Engineer: The target is a nickel-type superoxide dismutase maturation protease from Cyanophyceae: MVLWLLRQRRRFRVVGASMLPLLEPGVEVLIDPSAYRQQRPQPGDLVVADHPRQPGLLLIKWVVYVDADGCFLQGLNAMESTDSRKFGLVPWAGLVGQVVCRLP

The starting binder is a nanobody: DVQLVESGGGLVQPGGSLRLSCAASGRTSDLFYTGWFRQAPGKAREFVVAINIFGNTKDAVSLEGRFTISRDNAKNTVYLQINSLRPEDTAVYYCASSTSFGVSGNSFLGKVDYWGQGTLVTVSS

Folding the sequences together gives this model.
Amino acid sequence: MVLWLLRQRRRFRVVGASMLPLLEPGVEVLIDPSAYRQQRPQPGDLVVADHPRQPGLLLIKWVVYVDADGCFLQGLNAMESTDSRKFGLVPWAGLVGQVVCRLP
Amino acid sequence: DVQLVESGGGLVQPGGSLRLSCAASGRTSDLFYTGWFRQAPGKAREFVVAINIFGNTKDAVSLEGRFTISRDNAKNTVYLQINSLRPEDTAVYYCASSTSFGVSGNSFLGKVDYWGQGTLVTVSS
């Protein structure tokens, strides 16, 4: 788990349009970085994750399915989302936390 | 403001089936989960099933798969199919919805923002 991201970003600001219309760019969300310490994500979770091929690039996506090696993540807005359909599974170590709710 | 309106309740024989509907209107764009609770006479309101905007569902373990939830995004409507009805299923069924994405790792039960008025299901015996 990347502690500097967790400490710095207990709040996460949405960048890009991949989760429209659910999450507009600029909206802040609350993230639980401990959600997956003792349990795997489930289909339907919203997560923040590290991009598997671009270290330091954070993604916000929803979990479509999980398997032994990680999560298949997608954006809600297919036209504006680069996600697991292009880069494959995101490994467990890449999960930053679960998105819990929007902030005002 | 969100309004949830249930329909489809009624009197049914044991072993029968019903389909309940919950139509959502108003500011529905922030809703993430929609689902069903029920309250039998003299009992606490209990969770039945919920579905999120992606189609993922959460069920109460004790319902043995007899309750199936589905959604029609074009109509802003969620359905509850109840099969193999038993007298113990007699209750007022409430539609409920939430803007939270997950309170306890996908639990719907911890956060309901809107309730419908309920629709009565009576299973005769």

Where do they meet?

Analyst: The site spans target strand residues G44 to L46, W62 and Q98 to R102, plus loop residues L22, L23, Q42, P43 and L76. Numbering is sequential along each chain, not by an antibody scheme. Every structure and outcome here is a model's prediction, with nothing measured.

Engineer: Call the best design so far the parent. What does F to R at position 101, in CDR3, do?

Analyst: It is predicted to diminish binding sharply. Binder F101 nestles against target L22, L23, L46 and V99 to R102, and forms a backbone-to-backbone hydrogen bond with V100. With arginine, the nanobody cannot be placed reliably, probably because a charge suits this largely hydrophobic patch poorly.

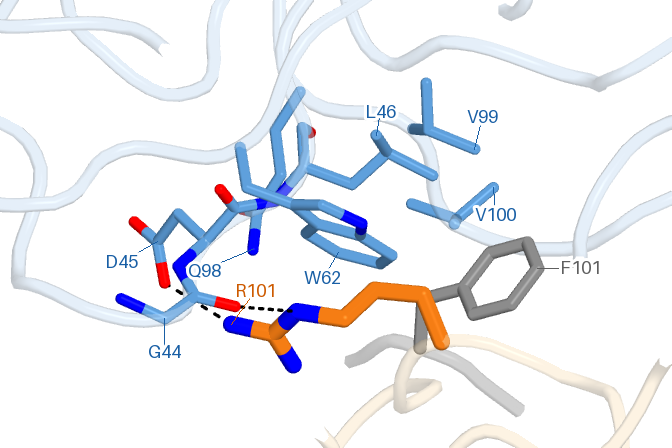
F to R at position 101 near target L46, W62 and V100, with the old side chain gray, the new one orange and target residues blue. Each close-up shows one of several predicted models, with close polar atoms joined by dashes; only those that persist from model to model count as bonds in the text.

Engineer: And G to Y at position 105, also in CDR3?

Analyst: That mutant underperforms in silico. The glycine grazes target Q98, while tyrosine finds no lasting partner, so the ring seems to add bulk without benefit.

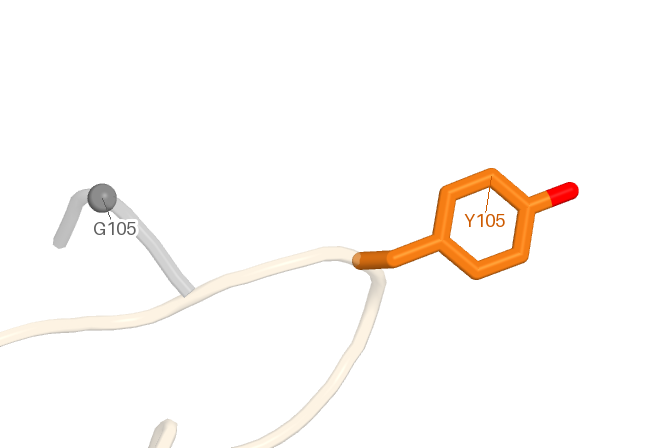
G to Y at position 105, with the parent overlaid on the mutant's pose.

Engineer: In CDR1, what about D to W at position 30?

Analyst: The predicted effect is negative. Binder D30 lies against target R102, making a salt bridge and a backbone hydrogen bond. Tryptophan keeps only the packing, which suggests the charge pairing matters. Binder F54 also loses target G44, and binder F101 loses target R102.

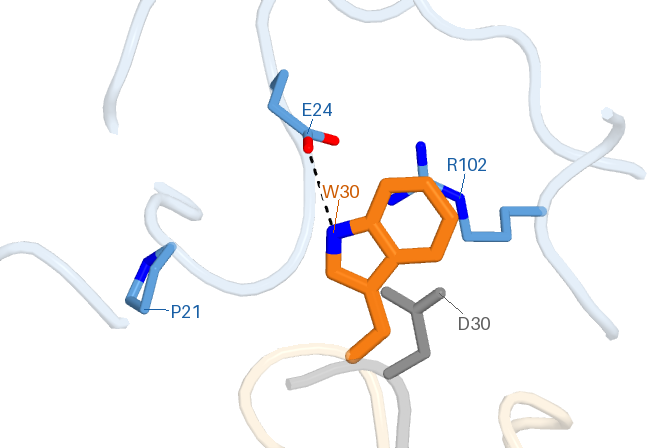
D to W at position 30, with target P21, E24 and R102.

Engineer: How does N to Y at position 106, in CDR3, fare?

Analyst: Predicted binding is about unchanged, and the parent stays. The asparagine's hydrogen bond to target Q42 disappears with no stable contact replacing it, so that bond appears dispensable.

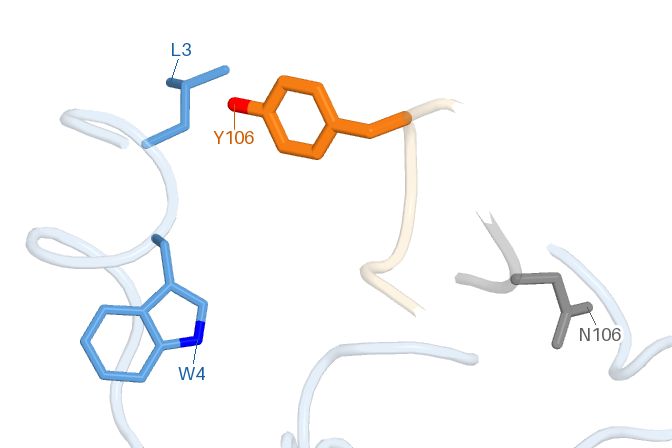
N to Y at position 106 near target L3 and W4, with the parent overlaid on the mutant's pose.

Engineer: What about F to L at position 101?

Analyst: It is computed to be highly unfavorable. The ring's contacts around target L22, L46 and V100 give way to an uncertain binding arrangement. Leucine is hydrophobic too, so the patch probably also needs phenylalanine's size or flat shape.

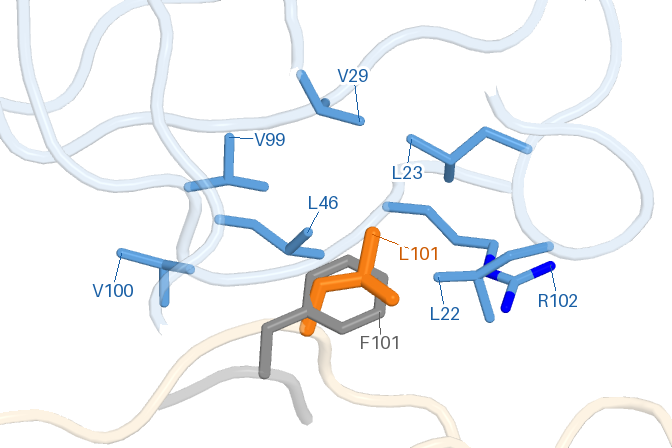
F to L at position 101, with target L22, L23, L46 and V100.

Engineer: And F to Q at position 101?

Analyst: It underperforms badly in silico, and no dependable pose emerges. A polar amide is presumably a poor replacement for a ring among the target's leucines and valines.

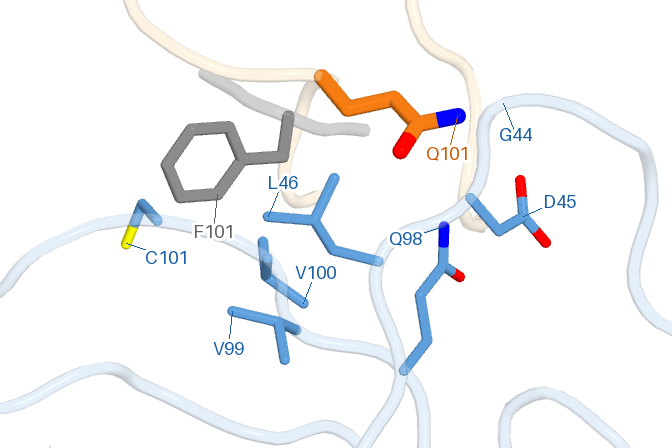
F to Q at position 101, overlaid on the parent's pose near target L46, V99 and V100.

Engineer: In CDR2, what does F to M at position 54 do?

Analyst: It is predicted to boost binding, and this mutant becomes the parent. Methionine retains the ring's contacts with target G44, W62 and L76 but drops L46, while binder N56 loses its hydrogen bond to the target G44 backbone. Those losses don't explain a gain, though a flexible chain may fit more comfortably.

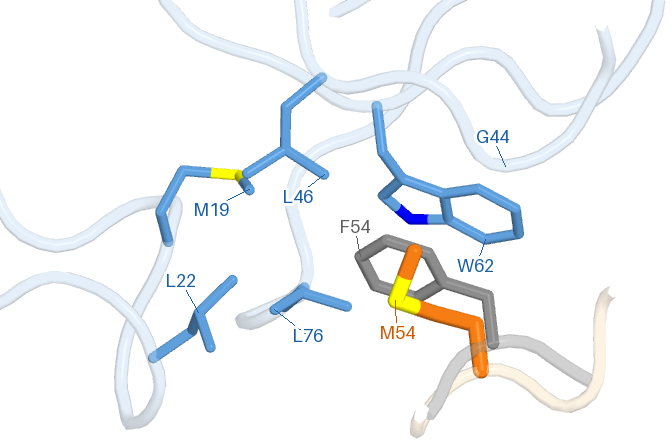
F to M at position 54, with target G44, L46, W62 and L76.

Engineer: What about G to A at position 102, in CDR3?

Analyst: The predicted effect is positive, so it is carried forward with M54. Glycine only brushes target Q98, whereas alanine rests against target V100, and binder S100 gains a hydrogen bond to that valine's backbone. The methyl group may both fill a small gap and steady the loop.

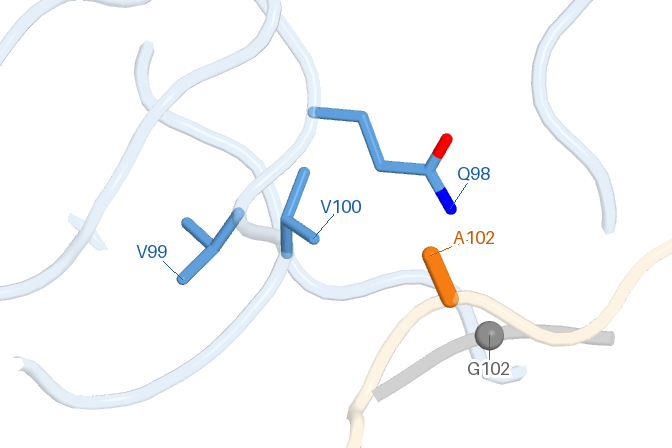
G to A at position 102, with target Q98, V99 and V100.

Engineer: And S to T at position 100, in the same loop?

Analyst: This substitution is computed to be unfavorable. Serine's hydrogen bond to the target V100 backbone is lost, leaving only a faint contact. Threonine's extra methyl may turn the hydroxyl away from its partner.

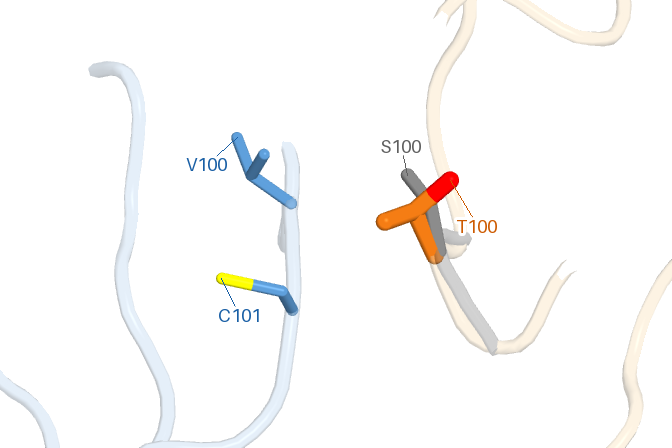
S to T at position 100, with target V100 and C101.

Engineer: What happens with N to L at position 52, in CDR2?

Analyst: The predicted effect is strongly negative. In this parent, binder N52 only skims target G44, yet leucine leaves the pose unresolved. So light a contact hardly explains that, but N52 hydrogen-bonds to the G44 backbone in the starting design, hinting at a polar role leucine cannot fill.

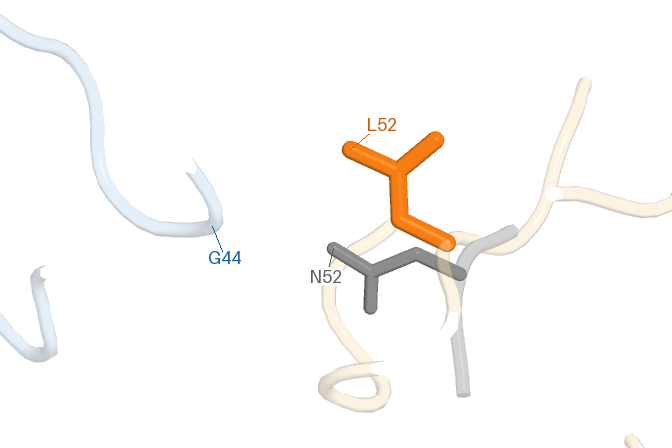
N to L at position 52, overlaid on the parent's pose beside target G44.

Engineer: How about M to Y at position 54?

Analyst: It is predicted to diminish binding greatly. Tyrosine keeps target L76 but loses G44 and W62. Binder I53 leaves target L22, and binder D30 loses its packing and backbone hydrogen bond with target R102. Binder K58 gains a hydrogen bond to target Q42 and a salt bridge with D45, without compensating. Since phenylalanine is accommodated in the starting design, the added hydroxyl may be shifting the interface.

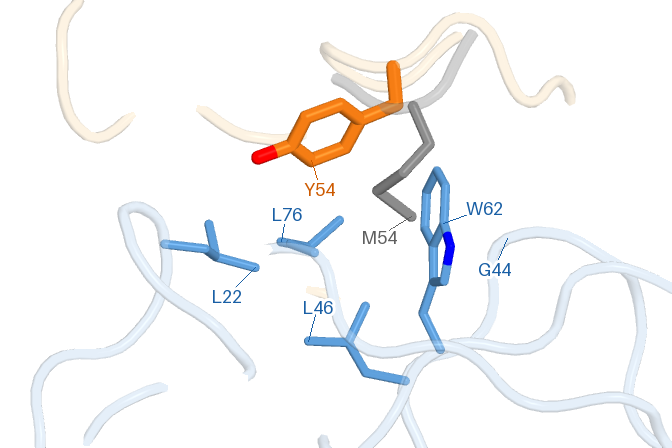
M to Y at position 54, with target G44, W62 and L76.

Engineer: And A to Y at position 102?

Analyst: In silico, it underperforms by a wide margin. Tyrosine reaches target Q98 as well as V100, and binder K58 gains a hydrogen bond to target Q42, but binder S100 loses its bond to the V100 backbone. The ring probably pushes the loop out of its close fit.

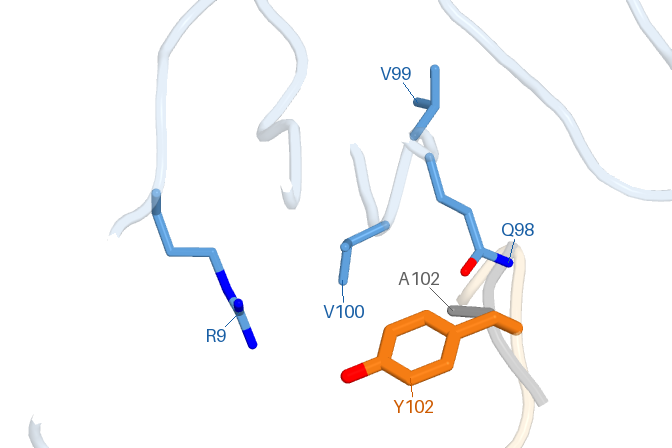
A to Y at position 102, with target R9, Q98 and V100.

Engineer: What does F to K at position 101 give?

Analyst: A strongly negative predicted effect, with no trustworthy placement of the nanobody. Lysine's slender, charged chain seems unable to replace the ring against target L22, L23 and L46.

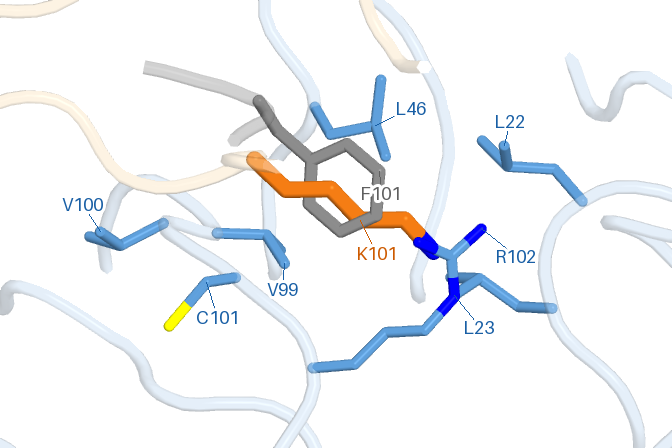
F to K at position 101, overlaid on the parent's pose near target L22, L23 and L46.

Engineer: What about N to W at position 52?

Analyst: It is computed to be very unfavorable. Asparagine sits lightly against target G44, and with tryptophan the docking becomes uncertain. Together with leucine, this suggests the position needs a compact polar side chain, though the contacts don't establish why.

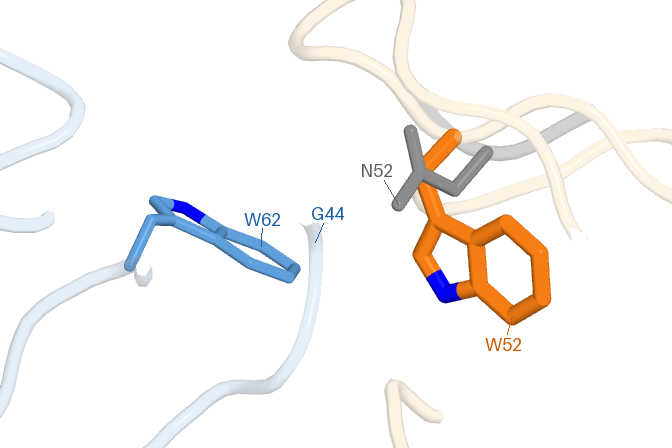
N to W at position 52, with target G44 and W62.

Engineer: And F to E at position 101?

Analyst: Glutamate is predicted to diminish binding severely. No convincing pose replaces the ring's fit among the target's leucines and valines. Either charge thus appears unsuitable, and losing the aromatic ring is the common thread with leucine and glutamine.

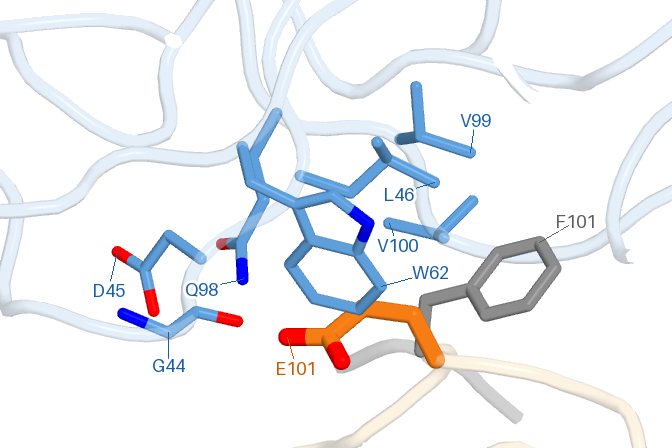
F to E at position 101, with target D45, L46 and V100.

Engineer: How does G to A at position 105 fare?

Analyst: It outperforms the parent in silico and is kept alongside M54 and A102. Neither residue holds a persistent target contact here, so the contacts don't explain the gain. Alanine may restrain CDR3 without the bulk that tyrosine brings.

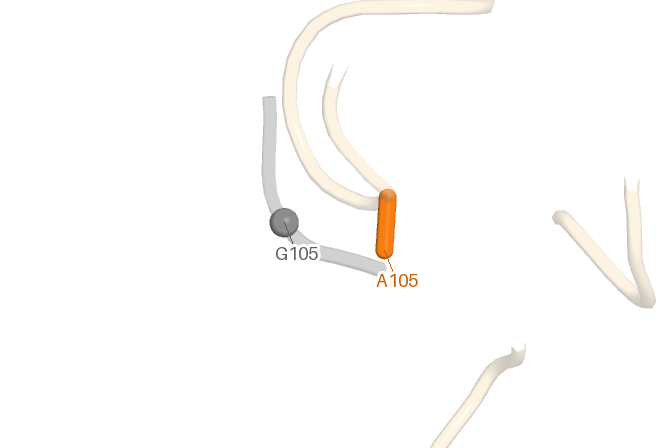
G to A at position 105, with no target residue near enough to draw.

Engineer: What about I to K at position 53, in CDR2?

Analyst: The predicted effect is negative, and large. Binder I53 leans on target L22, while lysine makes no consistent contact. The likely cost is trading a hydrophobic pairing for a charge with no partner.

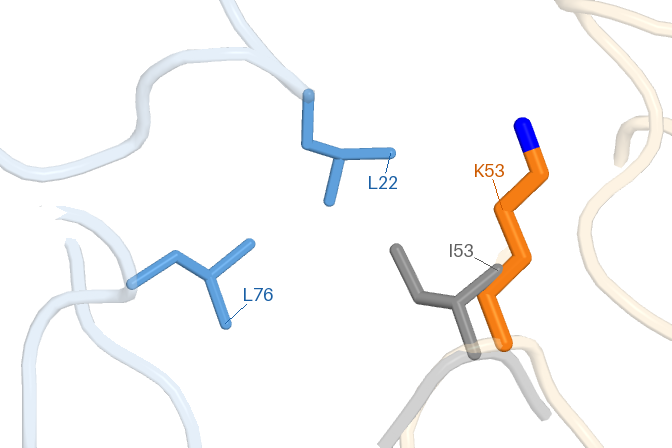
I to K at position 53, with target L22 and L76.

Engineer: And M to V at position 54?

Analyst: That mutant underperforms heavily in silico. Valine keeps target G44 and W62 but loses L76, and binder F32 loses target L46. The short, branched chain apparently lacks the reach of methionine or phenylalanine.

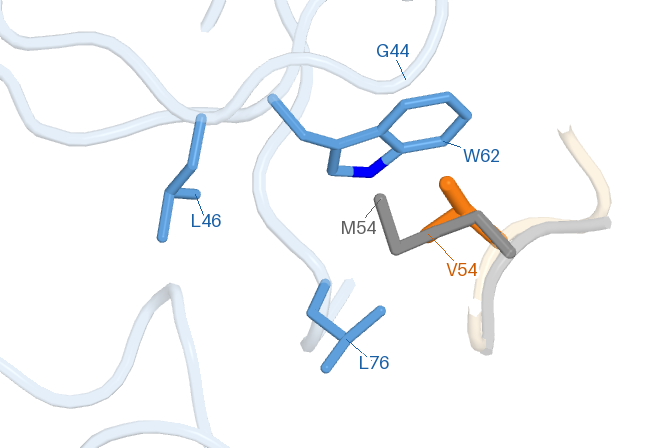
M to V at position 54, with target G44, L46, W62 and L76.

Engineer: What does S to V at position 29, in CDR1, do?

Analyst: It is computed to be strongly unfavorable. A glancing contact with target R102 becomes an equally faint one with P21. Binder D30 also loses its packing against target R102, and binder N56 against target P43. Valine may distort the loop, although these changes only partly explain so large an effect.

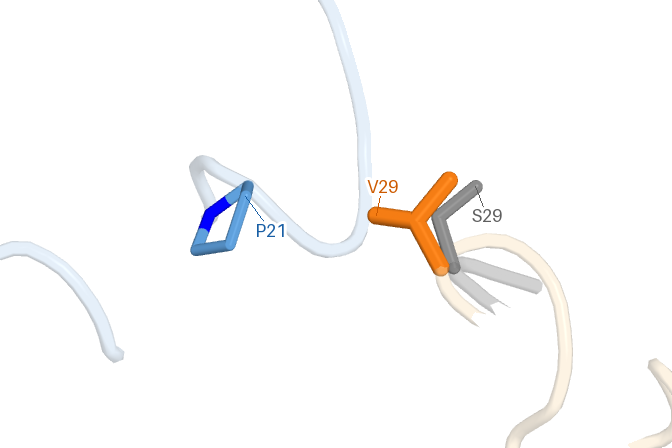
S to V at position 29, with target P21.

Engineer: Which design comes out best overall?

Analyst: The one combining F to M at position 54, G to A at position 102 and G to A at position 105: DVQLVESGGGLVQPGGSLRLSCAASGRTSDLFYTGWFRQAPGKAREFVVAINIMGNTKDAVSLEGRFTISRDNAKNTVYLQINSLRPEDTAVYYCASSTSFAVSANSFLGKVDYWGQGTLVTVSS

It far outperforms the starting design in silico, and its interface is predicted with confidence.

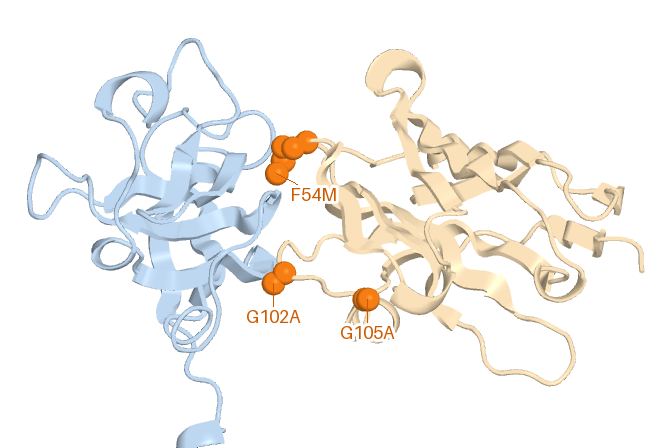
The whole final complex, with the target pale blue, the binder pale orange and side chains that differ from the start as orange spheres.

Engineer: So what does this target want from a binder?

Analyst: The predictions favor phenylalanine at binder position 101, set among target L22, L23, L46 and V99 to R102, with its backbone bonded to V100. Small neighbors suit it: serine at 100 to hydrogen-bond to that valine's backbone, and alanine at 102 to pack against it. Alanine is also preferred at 105, perhaps for loop shape, while 106 tolerates tyrosine.

In CDR2, they favor a compact polar N52 beside target G44, a hydrophobic I53 against target L22, and a long, flexible M54 spanning target G44, W62 and L76. In CDR1, they favor serine at 29 and an acidic D30 paired with target R102. Binder F32 and N56 also make contact, but their alternatives are unexplored.

The predictions argue against replacing the ring at 101, putting lysine at 53, adding bulk at 29, 30, 52 or 100, placing large rings at 102 or 105, and using valine or tyrosine at 54. The computed gains come from modest adjustments around an intact hydrophobic anchor.